Nanobody design against a Streptomyces LuxR-related regulator

The target was a LuxR C-terminal-related transcriptional regulator from Streptomyces, or possibly one domain of it. The site was a surface of helices and loops that mixed hydrophobic side chains with charged groups and exposed backbone.

Target sequence: MPARPGPAASHPTPAQVKIVGKLAQGLSTSKAAAELGLSEGTVANQMSHGNRRAGVRHRHALVHACYVTEQLPRPEPTASPPGGIDDTETKILWSLALDGTYAEIAQHCGLPHDAMKKRIRALRARWGAEHDPHLIALGWMFGVLDGSYGTGGDQVA

Starting nanobody sequence: DVQLVESGGGVVQPGGSLRLSCVASGYTSSIYAIGWYRQAPGKEREKVAHIIVGSLTNYADSAKGRFTISRDESKNTVYLQMNSLRPEDTAAYYCRAVRRGTRKEYWGQGTLVTVSS

All structures and binding effects described here were computed, and none was measured in the laboratory. Residues are numbered sequentially along each chain, with no antibody numbering scheme, and mutations always refer to the binder.

In the starting model, the binder's CDR2 lay against target H11, A54 to V56, V68 and T69. Its CDR3 reached target W94, S95, L98, D99, H108 and Y149, while Y32 in CDR1 also met target L98 and D99. The framework touched the target's C-terminal tail.

1. With V53I applied to the starting design, binding was predicted to stay about the same. Binder V53, in CDR2, rested against target G55 and V56, and isoleucine met the same residues. Its extra methylene found no new partner, which probably explains the indifference. The starting design remained the best design so far.

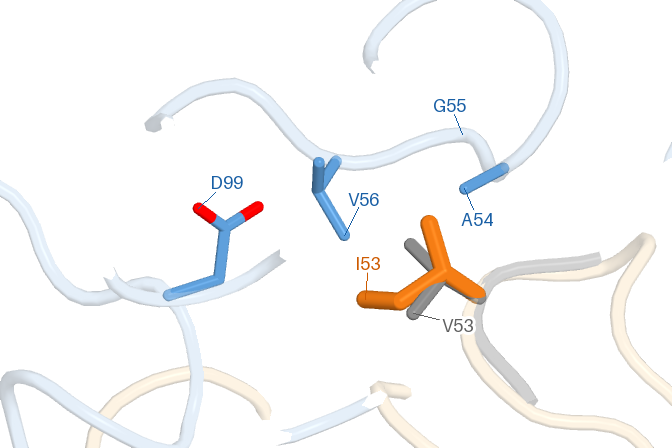
The V53I mutation near target A54, G55, V56 and D99, with the old side chain in gray, the new one in orange and target residues in blue. Throughout, dashed lines are the polar contacts of just the one model drawn; a bond that most other predictions lack is treated as absent in the text.

2. Next came G101Q, and the prediction was a large loss of binding. Binder G101, in CDR3, used its backbone to hydrogen-bond with target S95 and with the backbone of target L98. The glutamine variant could not be placed reliably, so it had no trustworthy contacts to compare. A long side chain may have been hard to fit where the main chains came so close. The mutation was dropped.

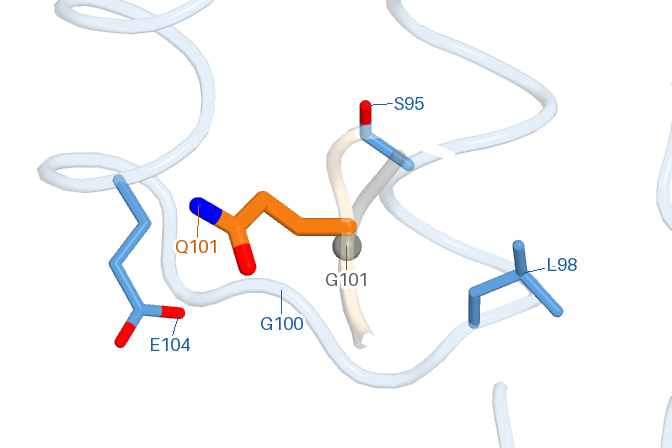
The G101Q mutation with target S95, L98, G100 and E104.

3. The variant carrying G101W and R103P was predicted to bind far less tightly than the starting design. Again the model gave no dependable arrangement. Tryptophan put a bulky ring where the binder's backbone had approached target S95 and L98. Proline removed the CDR3 arginine that had lain against target W94 and Y149, and would also restrict the loop. Either could have done the damage, and neither was kept.

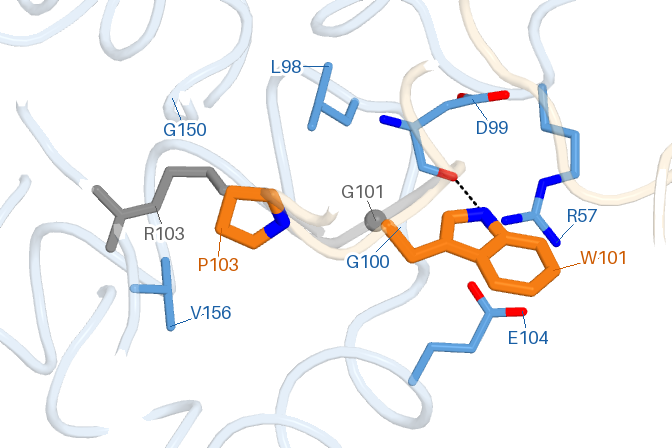
The G101W and R103P mutations, with target residues including L98, D99, G100, E104 and G150.

4. For the R99W and R100Y variant, both mutations in CDR3, predicted binding was impaired. Binder R99 had no stable partner, and tryptophan only grazed target L98. Binder R100 had formed a salt bridge with target D99, although it also sat near the positive target R57. Tyrosine relieved that like-charge pairing and still touched D99, but gave up the salt bridge. That may have been a poor trade, though the two mutations were not tested apart. Both were discarded.

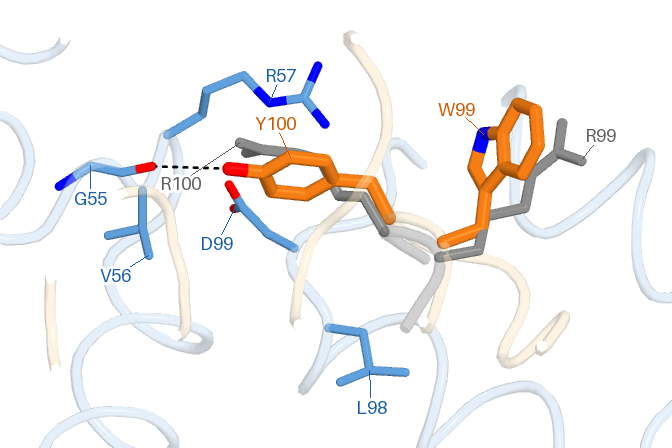
The R99W and R100Y mutations with target G55, V56, R57, L98 and D99.

5. As for I52V, the model had it binding more tightly than the starting design. In CDR2, isoleucine had leaned on target V68, whereas the shorter valine met target T69. Elsewhere, binder V53 gained contact with target A54, and binder R100 and R103 made hydrogen bonds to the backbones of target G55 and G150, respectively. Trimming the side chain seems to have let both loops settle more favorably. This became the best design so far.

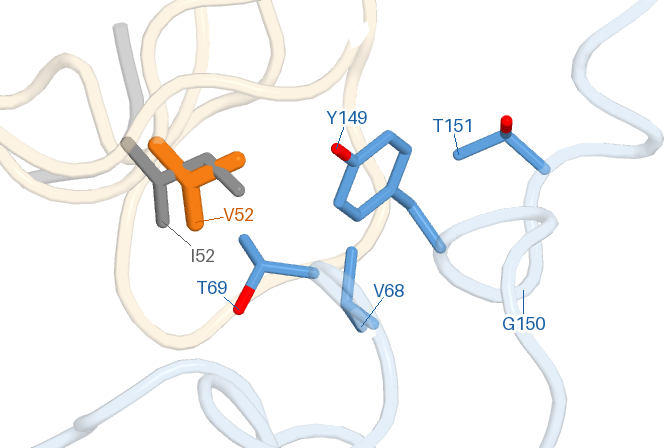
The I52V mutation with target V68, T69, Y149, G150 and T151.

6. When R103K was added to the I52V design, binding was expected to weaken. Lysine kept the positive charge and, like arginine, lay against target W94 and G150 and hydrogen-bonded to the G150 backbone. CDR2 exchanged some contacts, with binder S55 losing its hydrogen bond to the backbone of target R53 and binder G54 gaining one to target A54. The contacts did not clearly explain the loss, although arginine's flat guanidinium group may suit a tryptophan neighbor better. Arginine stayed.

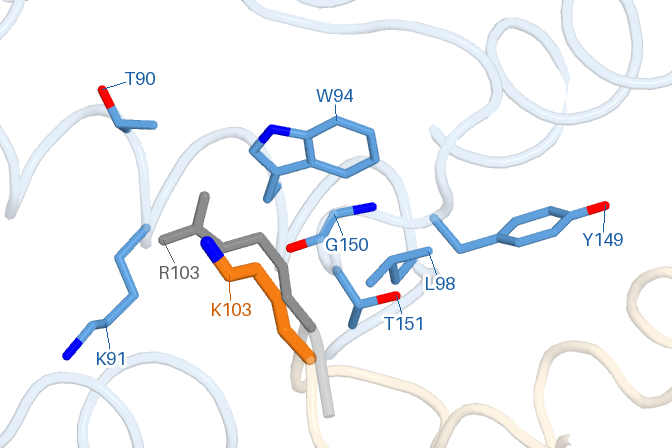
The R103K mutation, with target residues including W94, L98, Y149, G150 and T151.

7. The next design paired Y32F with V98I, and the prediction was essentially no change in binding. In CDR1, phenylalanine kept the tyrosine's contacts with target L98, D99 and Y149 and added target H64, so the hydroxyl appeared dispensable. In CDR3, isoleucine kept the valine's contact with target Y149 and also reached target L98. This extra packing brought no clear benefit, and the I52V design remained the best design so far.

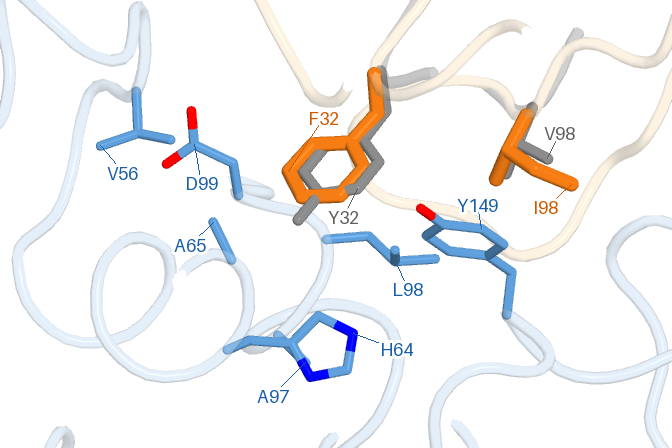
The Y32F and V98I mutations, with target residues including H64, L98, D99 and Y149.

8. The variant with V53G and N58S, both in CDR2, was predicted to bind about as tightly as the best design so far. Glycine only brushed target A54, G55 and V56, where valine had been in firm contact, while serine touched target T69 as asparagine had. Binder L56 gained target A65, but hydrogen bonds from binder R96 to target T151 and from binder R103 to target G150 disappeared. Taken with V53I, this suggested that the side chain at binder position 53 mattered little. The pair was not carried forward.

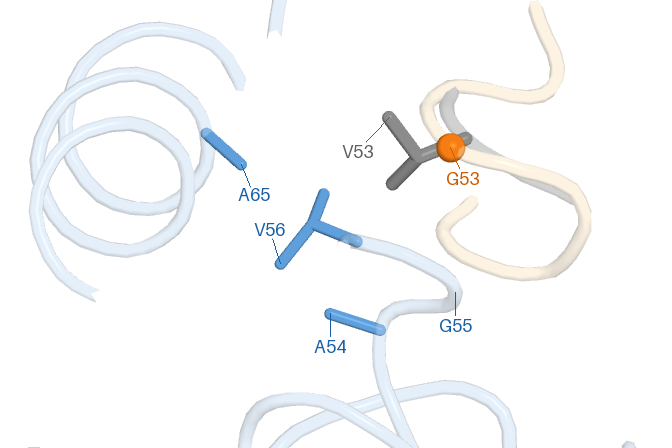
The V53G mutation with target A54, G55, V56 and A65.

9. With G101N on the I52V design, predicted binding was impaired. Asparagine preserved the glycine's backbone hydrogen bonds to target S95 and L98. It added side-chain hydrogen bonds to target S95 and the backbone of target E104, and nestled against target G100 and E104. Next door, however, binder R100 lost its salt bridge with target D99 and its hydrogen bond to target G55. The cost to the neighbor may have outweighed the local gain, and glycine was retained.

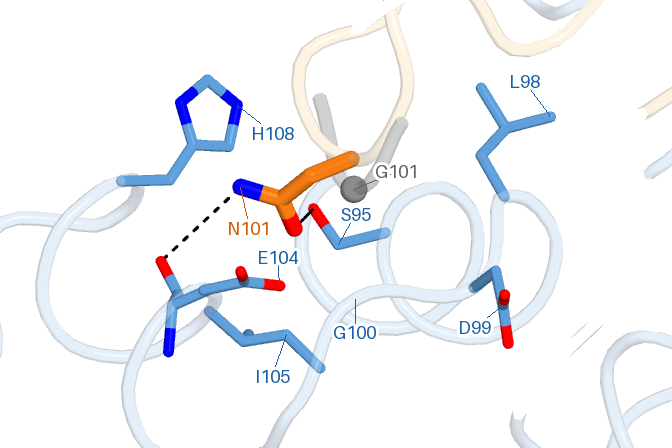
The G101N mutation, with target residues including S95, L98, D99, G100 and E104.

10. In the case of G101Y, the model had the binder holding the target far more loosely. The backbone hydrogen bonds to target S95 and L98 survived, and the ring added contacts with target S95, G100, E104 and H108. Those contacts did not account for so large a drop. One possibility is that a ring fitted this close approach only with strain. The I52V design remained the best design so far.

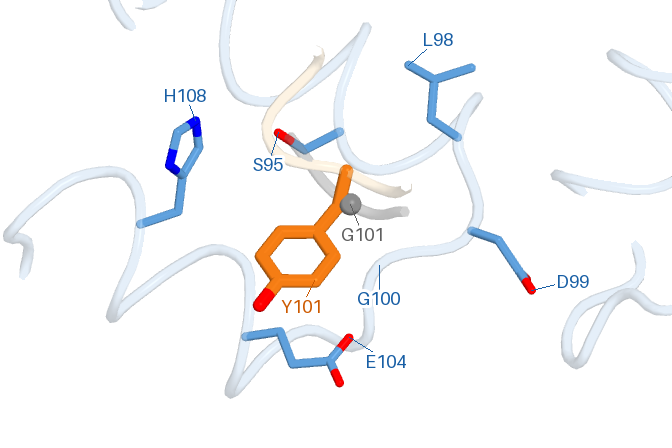
The G101Y mutation, with target residues including S95, L98, G100, E104 and H108.

11. When L56R was applied, binding was predicted to weaken greatly. This CDR2 leucine had sat among target H11, A54 and T69. Arginine found no lasting partner and the whole binder shifted, with binder V52 leaving target T69 and binder V53 leaving target A54 and V56. The leucine probably served as a hydrophobic anchor, a role poorly suited to a long, charged side chain near target R52 and R53. Leucine was kept.

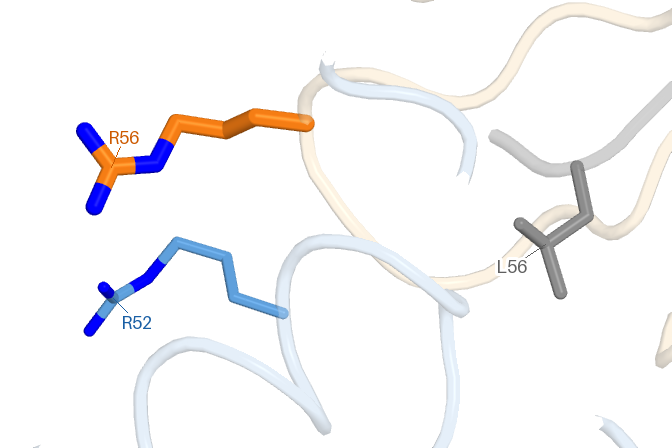
The L56R mutation near target R52, with the old binder superimposed on the new pose.

12. G101I came next, and the prediction was reduced binding. Isoleucine touched target S95, G100 and H108, but the glycine's backbone hydrogen bonds to target S95 and L98 were gone. Binder R100 moved its salt bridge from target D99 to E104, and binder V52 lost target T69. A side chain branched so near the backbone may have kept the loop from seating properly. The mutation was set aside.

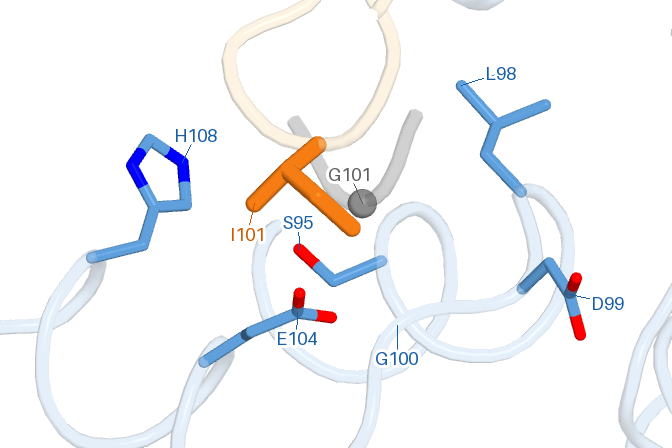
The G101I mutation, with target residues including S95, L98, G100, E104 and H108.

13. The variant combining V53G and R96N was predicted to bind more tightly than the I52V design. Both positions actually gave up contact. Glycine again only skimmed target A54 to V56, and asparagine, at the base of CDR3, lost the arginine's hydrogen bond to target T151. The gains centered on target Y149, which lost binder Y32 but now met framework K47 and CDR2 V52 and hydrogen-bonded with binder N58. The smaller residues may have allowed this rearrangement. V53G had been neutral alongside N58S, which hinted at a role for R96N, but neither was tested alone. Both were carried forward in the new best design so far.

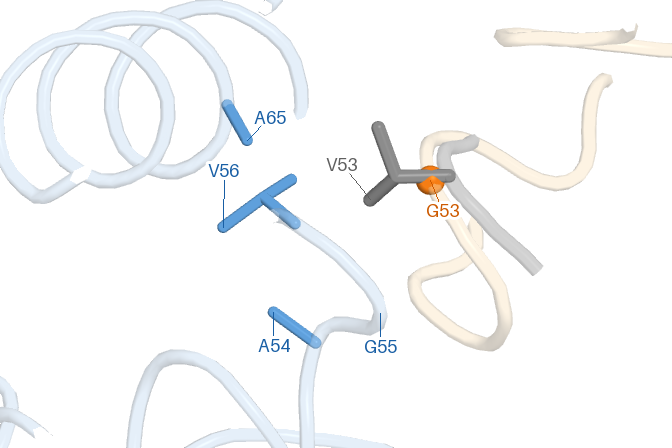
The V53G mutation with target A54, G55, V56 and A65.

14. With Y32F and G101N added to that design, predicted binding was improved. Phenylalanine kept target L98 and D99 and added H64. Asparagine again preserved the backbone hydrogen bonds to target S95 and L98 while bonding through its side chain to target S95 and the E104 backbone. Binder V52 gained target A65, and binder R103 gained target L98 and a hydrogen bond to the target Y149 backbone. G101N had hurt on its own earlier, so its value apparently depended on Y32F, on the mutations at binder positions 53 and 96, or on their combination. This became the best design so far.

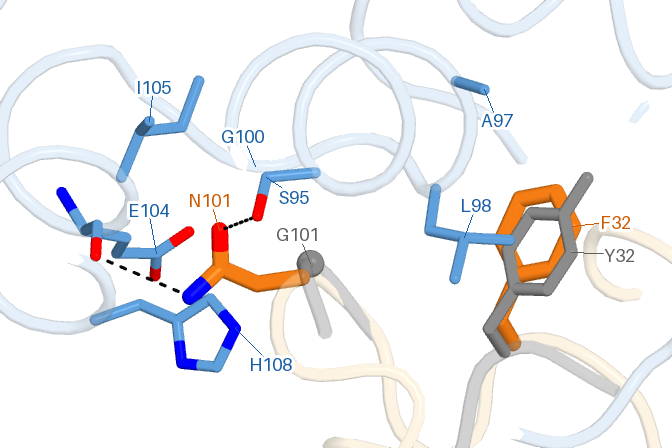
The Y32F and G101N mutations, with target residues including S95, L98, G100 and E104.

15. As for R103K on this newer background, the model had it binding far more loosely. Arginine now lay along target W94, L98 and Y149 to T151, hydrogen-bonding with target S148 and the backbones of Y149 and G150. Lysine still touched target W94, L98 and Y149 but made none of those hydrogen bonds, and binder N58 lost its bond to target Y149. The guanidinium group can donate in several directions within one plane, and this richer network probably explains why lysine cost more here than before. Arginine was retained.

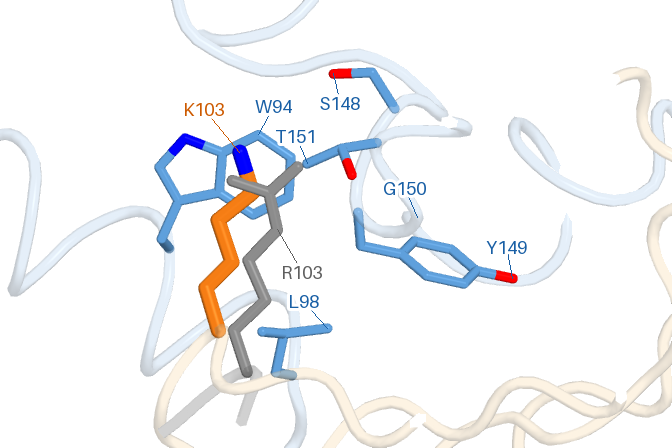
The R103K mutation with target W94, L98, S148, Y149, G150 and T151.

The best design overall was design 14, carrying Y32F, I52V, V53G, R96N and G101N. It was predicted to bind far better than the starting nanobody, and its interface was modelled with confidence.

Final sequence: DVQLVESGGGVVQPGGSLRLSCVASGYTSSIFAIGWYRQAPGKEREKVAHIVGGSLTNYADSAKGRFTISRDESKNTVYLQMNSLRPEDTAAYYCNAVRRNTRKEYWGQGTLVTVSS

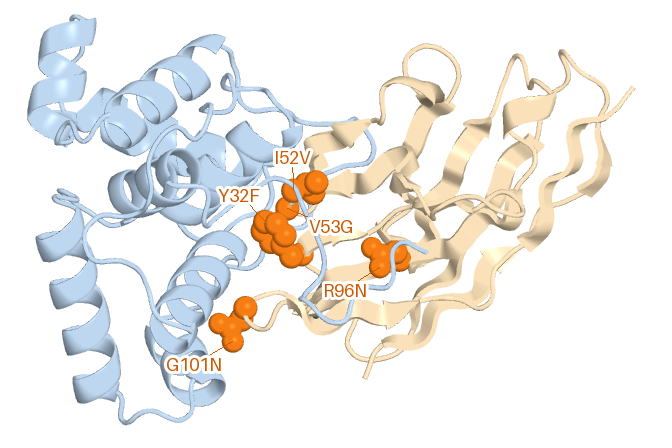
The whole final complex, with the target in pale blue, the binder in pale orange and the side chains that differ from the start as orange spheres.

The predictions favored a binder that held this target through both CDR2 and CDR3. In CDR2, they favored leucine at position 56, against target H11, A54 and T69, and valine over isoleucine at 52, while 53 tolerated glycine, valine or isoleucine. Target Y149 was a hub in the final model, surrounded by binder A33, K47, H50, V52, N58, V98 and R103, an arrangement that emerged when positions 53 and 96 were made smaller together. Either aromatic residue tried at binder position 32 could cover target L98 and D99.

In CDR3, the predictions favored arginine at 103, beside target W94 and the S148 to T151 loop, and more tentatively arginine at 100, within reach of target D99 or E104. Position 101 needed its backbone close to target S95 and L98, with glycine or, in the final context, a compact hydrogen-bonding asparagine. The changes to avoid, by these predictions, were glutamine, isoleucine or an aromatic ring at 101, arginine at 56, and even the conservative swap to lysine at 103.